The target is a P-loop NTPase from a Rhodothermales bacterium.

Target sequence: MFDVDPHDAGVVTVVSGKGGVGKSVVAVNLAVSLAREGRRIALIDADAGQGSCAYLLGHGSDVRLVSPDPSLDAGEALDFLESSLIQLRDWADLVLIDAPAGIGTLVRWALDRSDSGLLVLVDEPTAVADAYALVKMTWRLDPAFPFAGVVNMADSAVEAADVVERFSSLTSHFLDRKILYAGWVPFSDAMRQSVRRQVPAAATDRAMSRVFGDLAGRVRCGVFPTLAPLAMN

Starting nanobody, numbered sequentially along the chain: QVQLQESGGGLVQAGGSLRLSCAASGNISSFKFVGWYRQAPGKEREFVAGITRYYTDEADSVKGRFTISRDNAKNTVYLQMNSLKPEDTAVYYCAARERGEDYWYWGQGTQVTVSS

Predicted starting complex, target first:
Amino acid sequence: MFDVDPHDAGVVTVVSGKGGVGKSVVAVNLAVSLAREGRRIALIDADAGQGSCAYLLGHGSDVRLVSPDPSLDAGEALDFLESSLIQLRDWADLVLIDAPAGIGTLVRWALDRSDSGLLVLVDEPTAVADAYALVKMTWRLDPAFPFAGVVNMADSAVEAADVVERFSSLTSHFLDRKILYAGWVPFSDAMRQSVRRQVPAAATDRAMSRVFGDLAGRVRCGVFPTLAPLAMN
Amino acid sequence: QVQLQESGGGLVQAGGSLRLSCAASGNISSFKFVGWYRQAPGKEREFVAGITRYYTDEADSVKGRFTISRDNAKNTVYLQMNSLKPEDTAVYYCAARERGEDYWYWGQGTQVTVSS
Repeated sequence: MFDVDPHDAGVVTVVSGKGGVGKSVVAVNLAVSLAREGRRIALIDADAGQGSCAYLLGHGSDVRLVSPDPSLDAGEALDFLESSLIQLRDWADLVLIDAPAGIGTLVRWALDRSDSGLLVLVDEPTAVADAYALVKMTWRLDPAFPFAGVVNMADSAVEAADVVERFSSLTSHFLDRKILYAGWVPFSDAMRQSVRRQVPAAATDRAMSRVFGDLAGRVRCGVFPTLAPLAMN
Repeated sequence: QVQLQESGGGLVQAGGSLRLSCAASGNISSFKFVGWYRQAPGKEREFVAGITRYYTDEADSVKGRFTISRDNAKNTVYLQMNSLKPEDTAVYYCAARERGEDYWYWGQGTQVTVSS
């Protein structure tokens, strides 16, 4: 069974194999949706240097955002992120980490500190290949580390489920393990407008609020048990 | 220095069951990962099942037959092996890794032999 401490929040890292898949937009909107359910949500922007999560969140959010100062070097940024995570786990119900794309030092740090990973996928061969490399790297150190796939910019639920199924077939064949399915995010003008307006679509658009509400529910209750205790002892 | 000790191995007929135990000298719940690996003669060591803070997983090759669990009060991780097959014959190792470390702690292994 798992040891659950109410002062030691679960940590979920949002990851992708390559840039340009909408990872930070997904992370921000998921955080907003969870916070609107009345939870204390911390979001760590480990994909720093551009302040992407602050820009996407805008003003008026209940999400507690932490970003390292862009002037910090890599070691200083890592020290800041580590210190911030310790403090945020004491306060939050859940901590989300928006990790950099790829397999560098910061994404490895984020995954090592996380209970689970939310893998943002698109149906594109190079994105799939890079996501596979990320999962393989992680499972070398943590073979039972749970990943769940969110397919971004999907045309349908059927397409999204097929993307994850094909990815899991690949990992099952070569790595003897599968990822879970968390859901999908459609391509949407509301999402594009939300970036331009700096107001998350999950807070302002009915369709996107439902999309991220469903994803939040799966993260909270079913896909990752970070917010729900498993039978312990 | 953390030590892991396996027990519960032995000889069993195909279709039978065994429960392996991995007792830790340190606090087993503090590890990022605790799990079971196995190595058959002439083969590489392979992942069998693992447990993290909130999640368990078993290799696809044993899923539905093997189940990992943890008892924090006894500082022990278990591998329940059901519907055993001769192909499951191997030395079974407990392994653990701490957060932030590349180093693994390994037990000495316990032999499981499944006869037909």

All structures and outcomes here were predicted by computer, and none was tested in the laboratory.

## Trial 1: Position 52

The first swap changed the binder's Thr52 to His in CDR2, where threonine rested against target Ala144. Predicted binding was essentially unchanged, and the starting design remained the incumbent.

Histidine reached much further, hydrogen bonding to the target's Asp142 and the backbone of Ser114 and Asp115, and touching Ala144 through Pro146. However, the binder's Arg53 and Arg99 each lost a contact, which may have offset the gain.

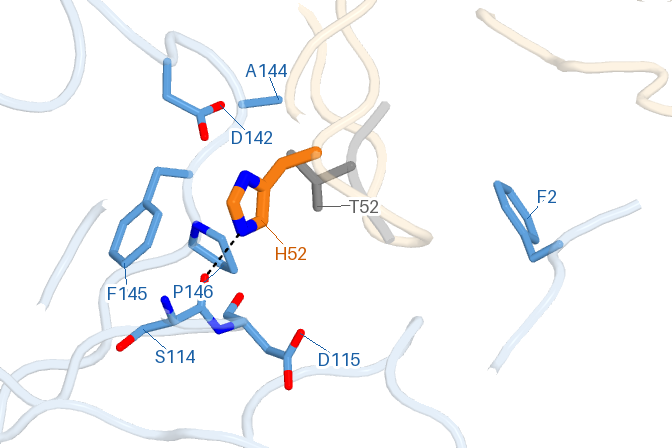
Thr52 to His near target Ser114, Asp115, Asp142 and Ala144 through Pro146, with the old side chain gray, the new one orange and target residues blue. Throughout, dashed lines are the polar contacts of just the one model drawn; some don't hold up in repeat predictions, and the text doesn't count them.

## Trial 2: Positions 52 and 100

Next came Thr52 to Pro, beside target Ala144, with Gly100 to Asn in CDR3, whose backbone hydrogen bonded to target Asp112. The pair underperformed badly in silico.

No reliable binding arrangement emerged. Either swap could have distorted its loop, since proline restricts the backbone and glycine permits unusual turns.

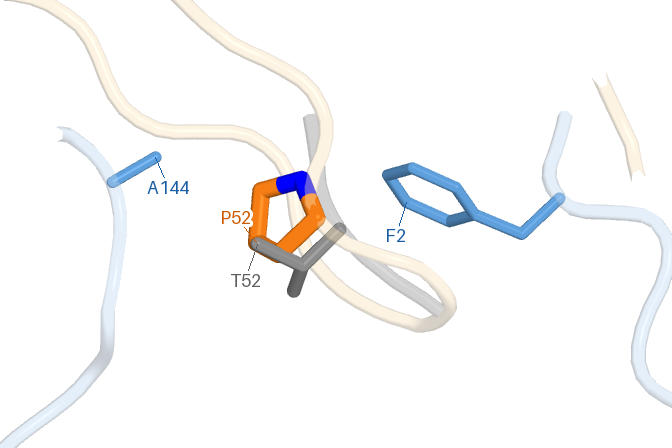
Thr52 to Pro, with target Phe2 and Ala144.

## Trial 3: Positions 32 and 59

This trial combined Lys32 to Thr in CDR1 with Ala59 to Arg in CDR2. Lysine had formed a salt bridge with target Asp142 and hydrogen bonds to the backbone of Leu111 and Asp112, while alanine grazed target Asp176. The design came out far behind in the prediction.

Its placement was uncertain. Losing a positive charge beside an acidic patch was a plausible cause, though Arg59 could have shared the blame.

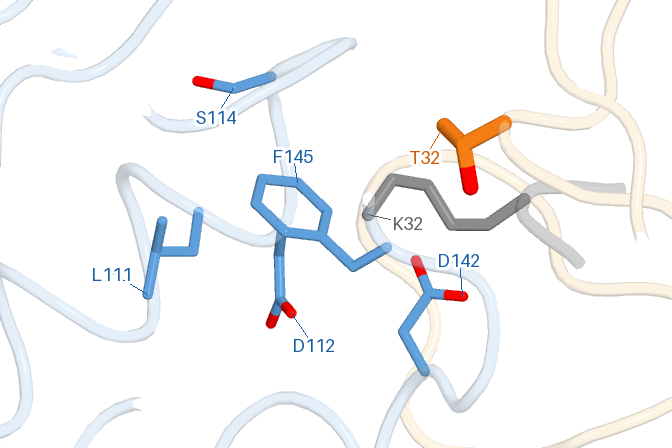
Lys32 to Thr, with target Leu111, Asp112 and Asp142.

## Trial 4: Positions 52 and 104

Thr52 to His returned, alongside Trp104 to Leu in CDR3. The old residues lay against target Ala144 and Leu141, respectively. Predicted binding improved greatly, and this design became the incumbent.

His52 repeated its earlier contacts, Leu104 only brushed target Leu141, and the binder's Lys32 gained a hydrogen bond to the backbone of target Ser114. Since histidine alone had been neutral, Leu104 made the difference, at least in its company. Perhaps shedding bulk let the binder settle better.

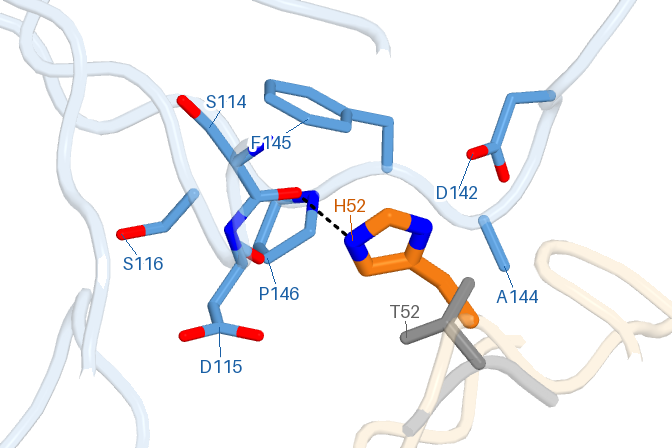
Thr52 to His, with target Ser114, Asp115, Asp142 and Ala144 through Pro146.

## Trial 5: Positions 53 and 100

The swaps were Arg53 to Asn in CDR2 and Gly100 to His. Arginine had salt bridges to target Asp8 and Asp115 but sat near the target's positive Arg89; glycine's backbone bonded to target Asp112. The prediction hardly moved, and neither swap was kept.

Asn53 hydrogen bonded to target Asp115, and His100 to Asp112 and Arg113. These bonds, with less charge repulsion, may have balanced the lost salt bridges.

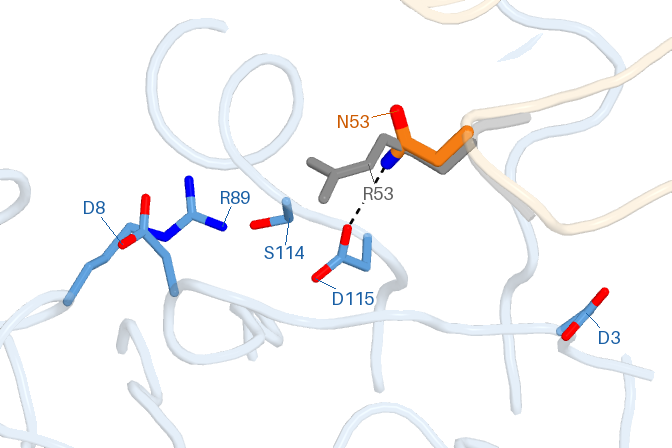
Arg53 to Asn, with target Asp8, Arg89 and Asp115.

## Trial 6: Position 97

In CDR3, the swap was Arg97 to Met. Arginine had formed salt bridges with target Asp112 and Asp142, and both touched Leu141 and bonded to its backbone. This was expected to hurt severely.

The model could not place the binder with confidence. In this setting, methionine apparently offered too little to replace arginine's interactions.

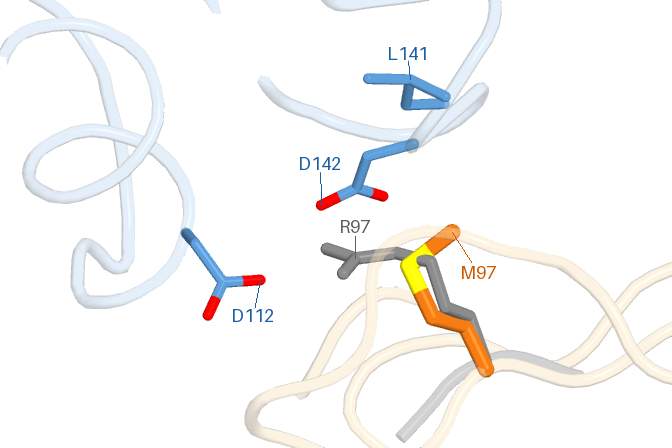
Arg97 to Met, with target Asp112, Leu141 and Asp142.

## Trial 7: Position 54

Tyr54 to Asn removed a CDR2 ring that leaned on target Asp3 and Val4. The variant outperformed the incumbent in silico and replaced it.

Asparagine made no lasting target contact. Elsewhere, the binder's Tyr37 met target Pro143 and its Arg99 met target Asp112, while His52 lost its bond to target Asp142. The benefit was probably indirect, perhaps through easier seating of the loop.

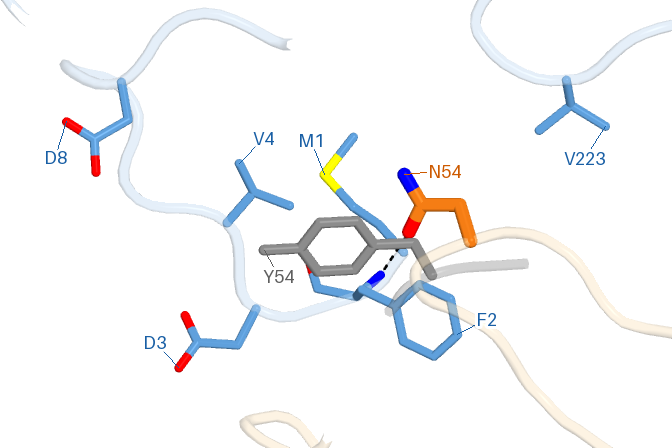
Tyr54 to Asn, with target Met1 through Val4 and Asp8.

## Trial 8: Position 57

Asp57 to Ala removed a salt bridge between CDR2 and target Arg177. Predicted binding stayed level, so the incumbent stood.

Alanine touched target Ala144, and the binder's Tyr55 picked up target Asp115 and Pro225. The salt bridge seemed replaceable.

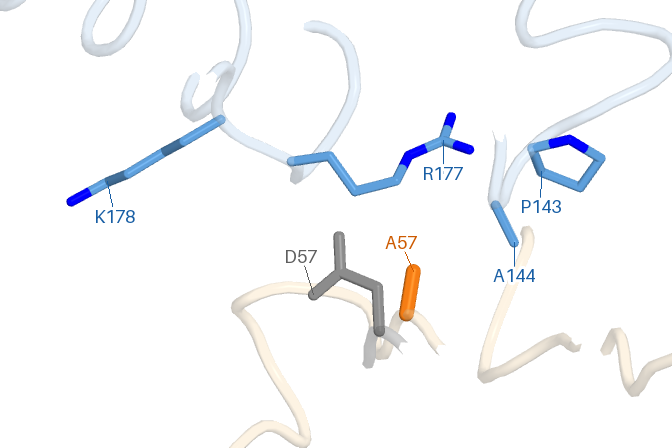
Asp57 to Ala, with target Ala144 and Arg177.

## Trial 9: Positions 56 and 97

Thr56 to Pro in CDR2 was paired with Arg97 to Leu. Threonine had no regular partner, whereas arginine bridged target Asp112 and Asp142 and touched Leu141. The pair came out ahead in the prediction and became the incumbent.

The binder shifted, with Pro56 against target Leu230 and Leu97 against target Leu141. Its Lys32 switched salt bridges from target Asp142 to Asp112, and His52 regained its bond to Asp142. Hydrophobic contacts and these rearranged polar ones plausibly compensated for arginine, but neither swap was tested alone.

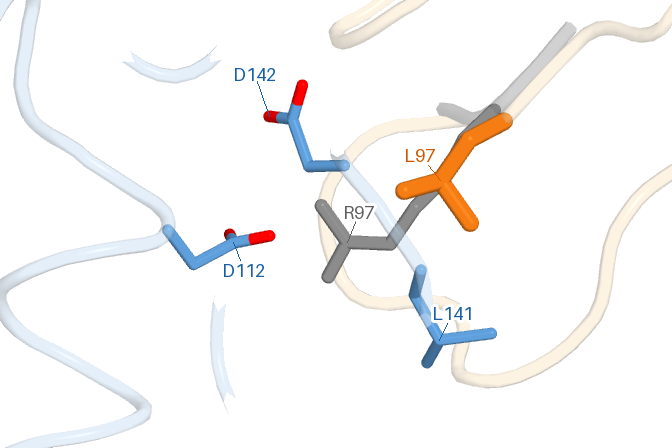
Arg97 to Leu, with target Asp112, Leu141 and Asp142.

## Trial 10: Position 97

Leu97 to Phe enlarged the side chain facing target Leu141. The result was expected to be a much weaker binder.

The ring touched target Leu141 and Asp142, but the binder moved. His52 lost its bond to the backbone of target Ser114, Asp60 lost one to target Asp176, and the binder's Glu46 approached that same negative residue. The extra bulk probably displaced better contacts.

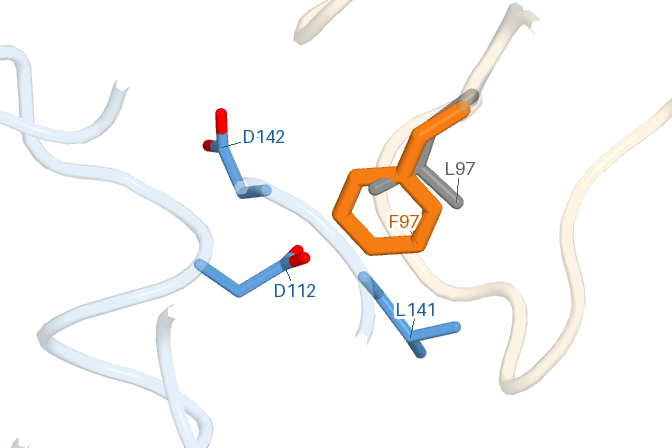
Leu97 to Phe, with target Asp112, Leu141 and Asp142.

## Trial 11: Positions 52 and 97

His52 to Tyr altered the hydrogen bond network with target Ser114, Asp115 and Asp142, while Leu97 to Tyr altered the contact with target Leu141. Predicted binding fell sharply.

No dependable complex was found. Crowding at either position was possible, and the phenylalanine result already cast suspicion on a ring at 97.

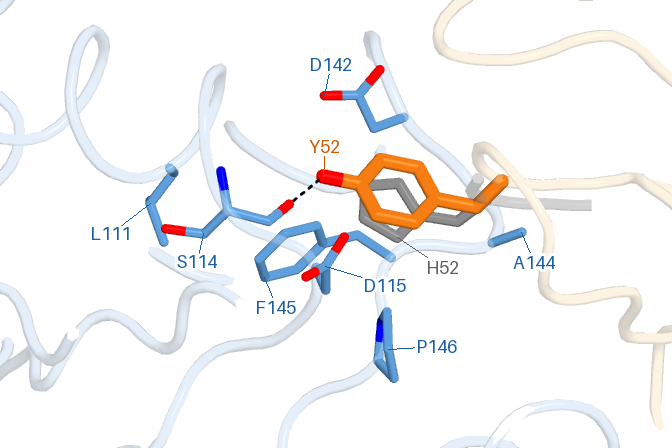
His52 to Tyr, with target Ser114, Asp115, Asp142 and Ala144 through Pro146.

## Trial 12: Positions 55 and 57

Two CDR2 swaps came together, Tyr55 to Val and Asp57 to Ala. Tyrosine had touched target Asp115 and Pro229, and aspartate had paired with target Arg177. The design drew level in silico and was not kept.

Valine found target Pro146 and Pro225, and alanine again found Ala144. This stretch appeared to accept alternative nonpolar contacts.

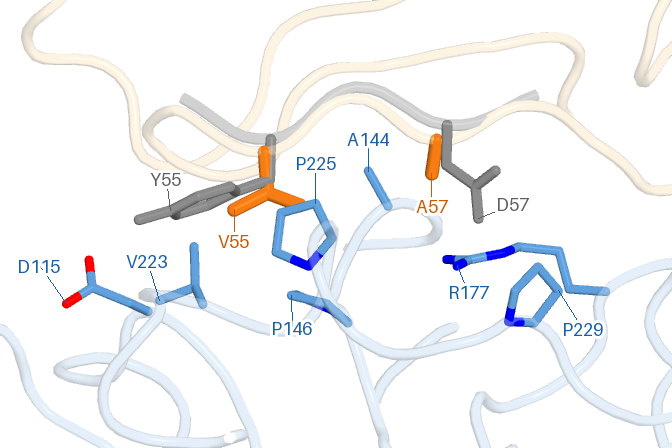
Tyr55 to Val and Asp57 to Ala, with target Asp115, Ala144, Pro146, Arg177, Pro225 and Pro229.

## Trial 13: Position 52

His52 to Ser shortened the side chain linking the target's Ser114 and Asp115 to its Asp142 through Pro146 loop. It underperformed by a wide margin in silico.

Serine retained only the Asp142 bond and the Ala144 contact. The binder's Arg53 found new partners, but these apparently could not replace histidine's reach across both loops.

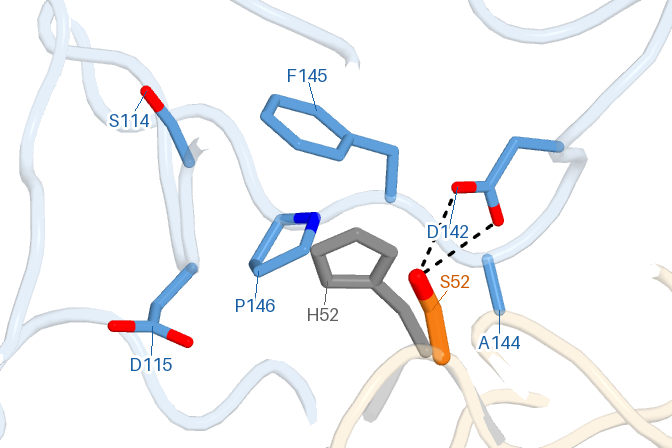
His52 to Ser, with target Ser114, Asp115, Asp142 and Ala144 through Pro146.

## Trial 14: Position 99

Arg99 to Leu replaced a CDR3 residue that only skimmed target Asp112. The swap was expected neither to help nor to hurt, and was left behind.

Leucine lay against target Asp112 and Arg113, suggesting that a positive charge here contributed little.

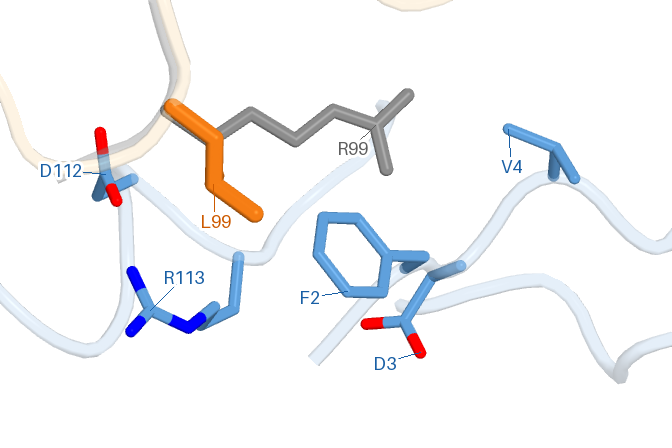
Arg99 to Leu, with target Asp112 and Arg113.

## Trial 15: Position 58

Glu58 to Lys reversed a CDR2 charge in faint contact with target Arg177. Predicted binding was reduced.

Lysine's contact was equally faint. Repulsion from that arginine was possible, but the contacts did not establish a cause.

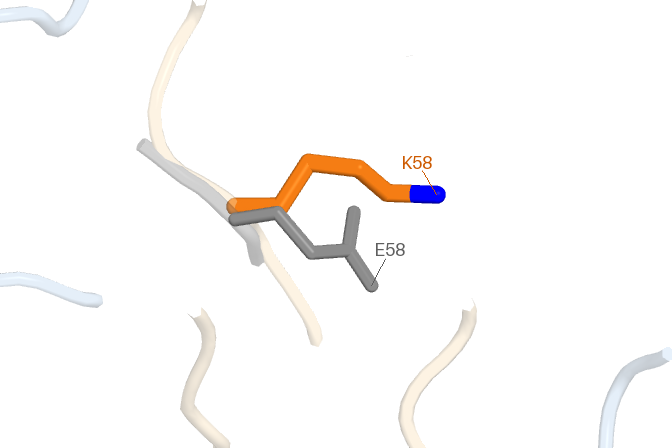
Glu58 to Lys, with no target residue close enough to be drawn.

## Trial 16: Positions 33 and 97

Phe33 to Leu in CDR1 accompanied Leu97 to Val. Phenylalanine had covered target Asp142, Pro143 and Ala144, and leucine had met target Leu141. This design finished far behind in the prediction.

Its position on the target was unresolved. Shrinking both side chains may have left this loop poorly covered, though their separate effects were unknown.

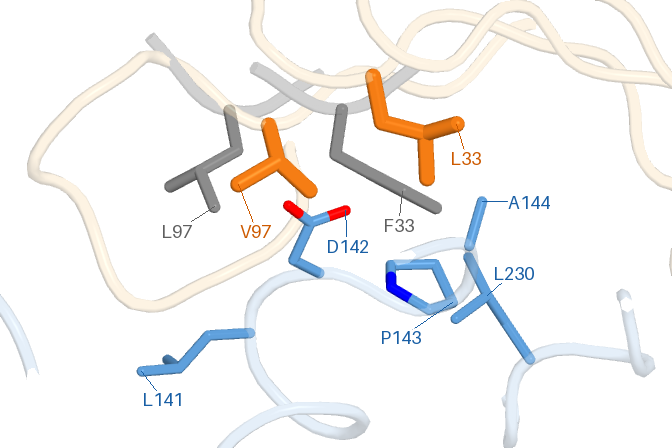
Phe33 to Leu and Leu97 to Val, with target Leu141 through Ala144.

## Trial 17: Position 56

Pro56 to Ile changed the residue resting on target Leu230. The variant was expected to be a weaker binder.

Isoleucine held no consistent contact, and the binder's Tyr55 lost touch with target Asp115. Proline's rigid shape probably mattered more than hydrophobicity alone.

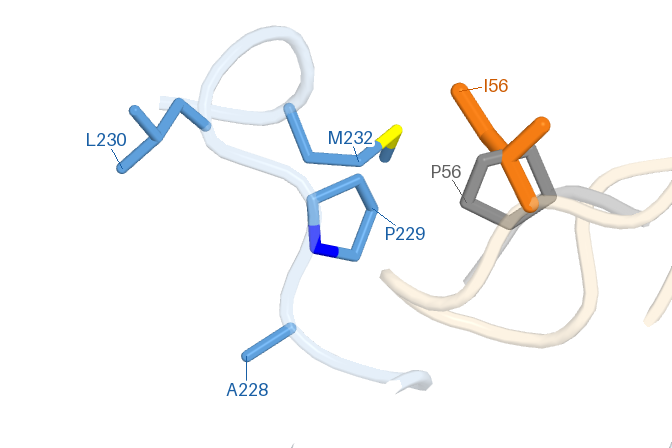
Pro56 to Ile, with target Ala228, Pro229 and Leu230.

## What the predictions favored

The best design came from trial 9 and carried Thr52 to His, Tyr54 to Asn, Thr56 to Pro, Arg97 to Leu and Trp104 to Leu. Its interface was modelled with confidence, and its predicted binding was far better than the start's.

Final sequence: QVQLQESGGGLVQAGGSLRLSCAASGNISSFKFVGWYRQAPGKEREFVAGIHRNYPDEADSVKGRFTISRDNAKNTVYLQMNSLKPEDTAVYYCAALERGEDYLYWGQGTQVTVSS

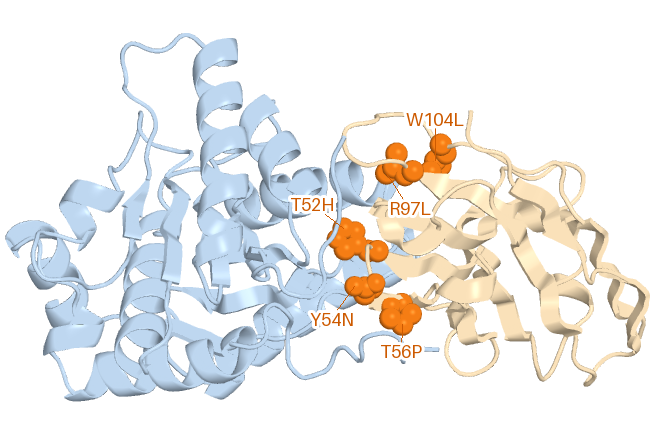
The final complex, with the target pale blue, the binder pale orange and the changed side chains as orange spheres.

The predictions favored a binder spanning two target stretches, Asp112 through Asp115 and Leu141 through Pro146. Histidine at 52 linked them with hydrogen bonds and ring contacts. Beside it, the binder's positive Lys32 paired with target Asp112 and its aromatic Phe33 covered Asp142 through Ala144, although neither was tested alone. The binder's framework residues Phe47 and Asp60, never varied, extended the interface to the target's Asp176 and Arg177 loop.

Leucine at 97 suited target Leu141 when accompanied by proline at 56, which met target Leu230. Smaller residues were preferred to the original aromatics at 54 and, alongside His52, at 104. Positions 57 and 99 tolerated losing their charges. The predictions argued against serine at 52, isoleucine at 56, lysine at 58, and phenylalanine at 97, as well as methionine there in the one setting tried. Across these designs, fit counted for more in the predictions than added bulk or extra contacts.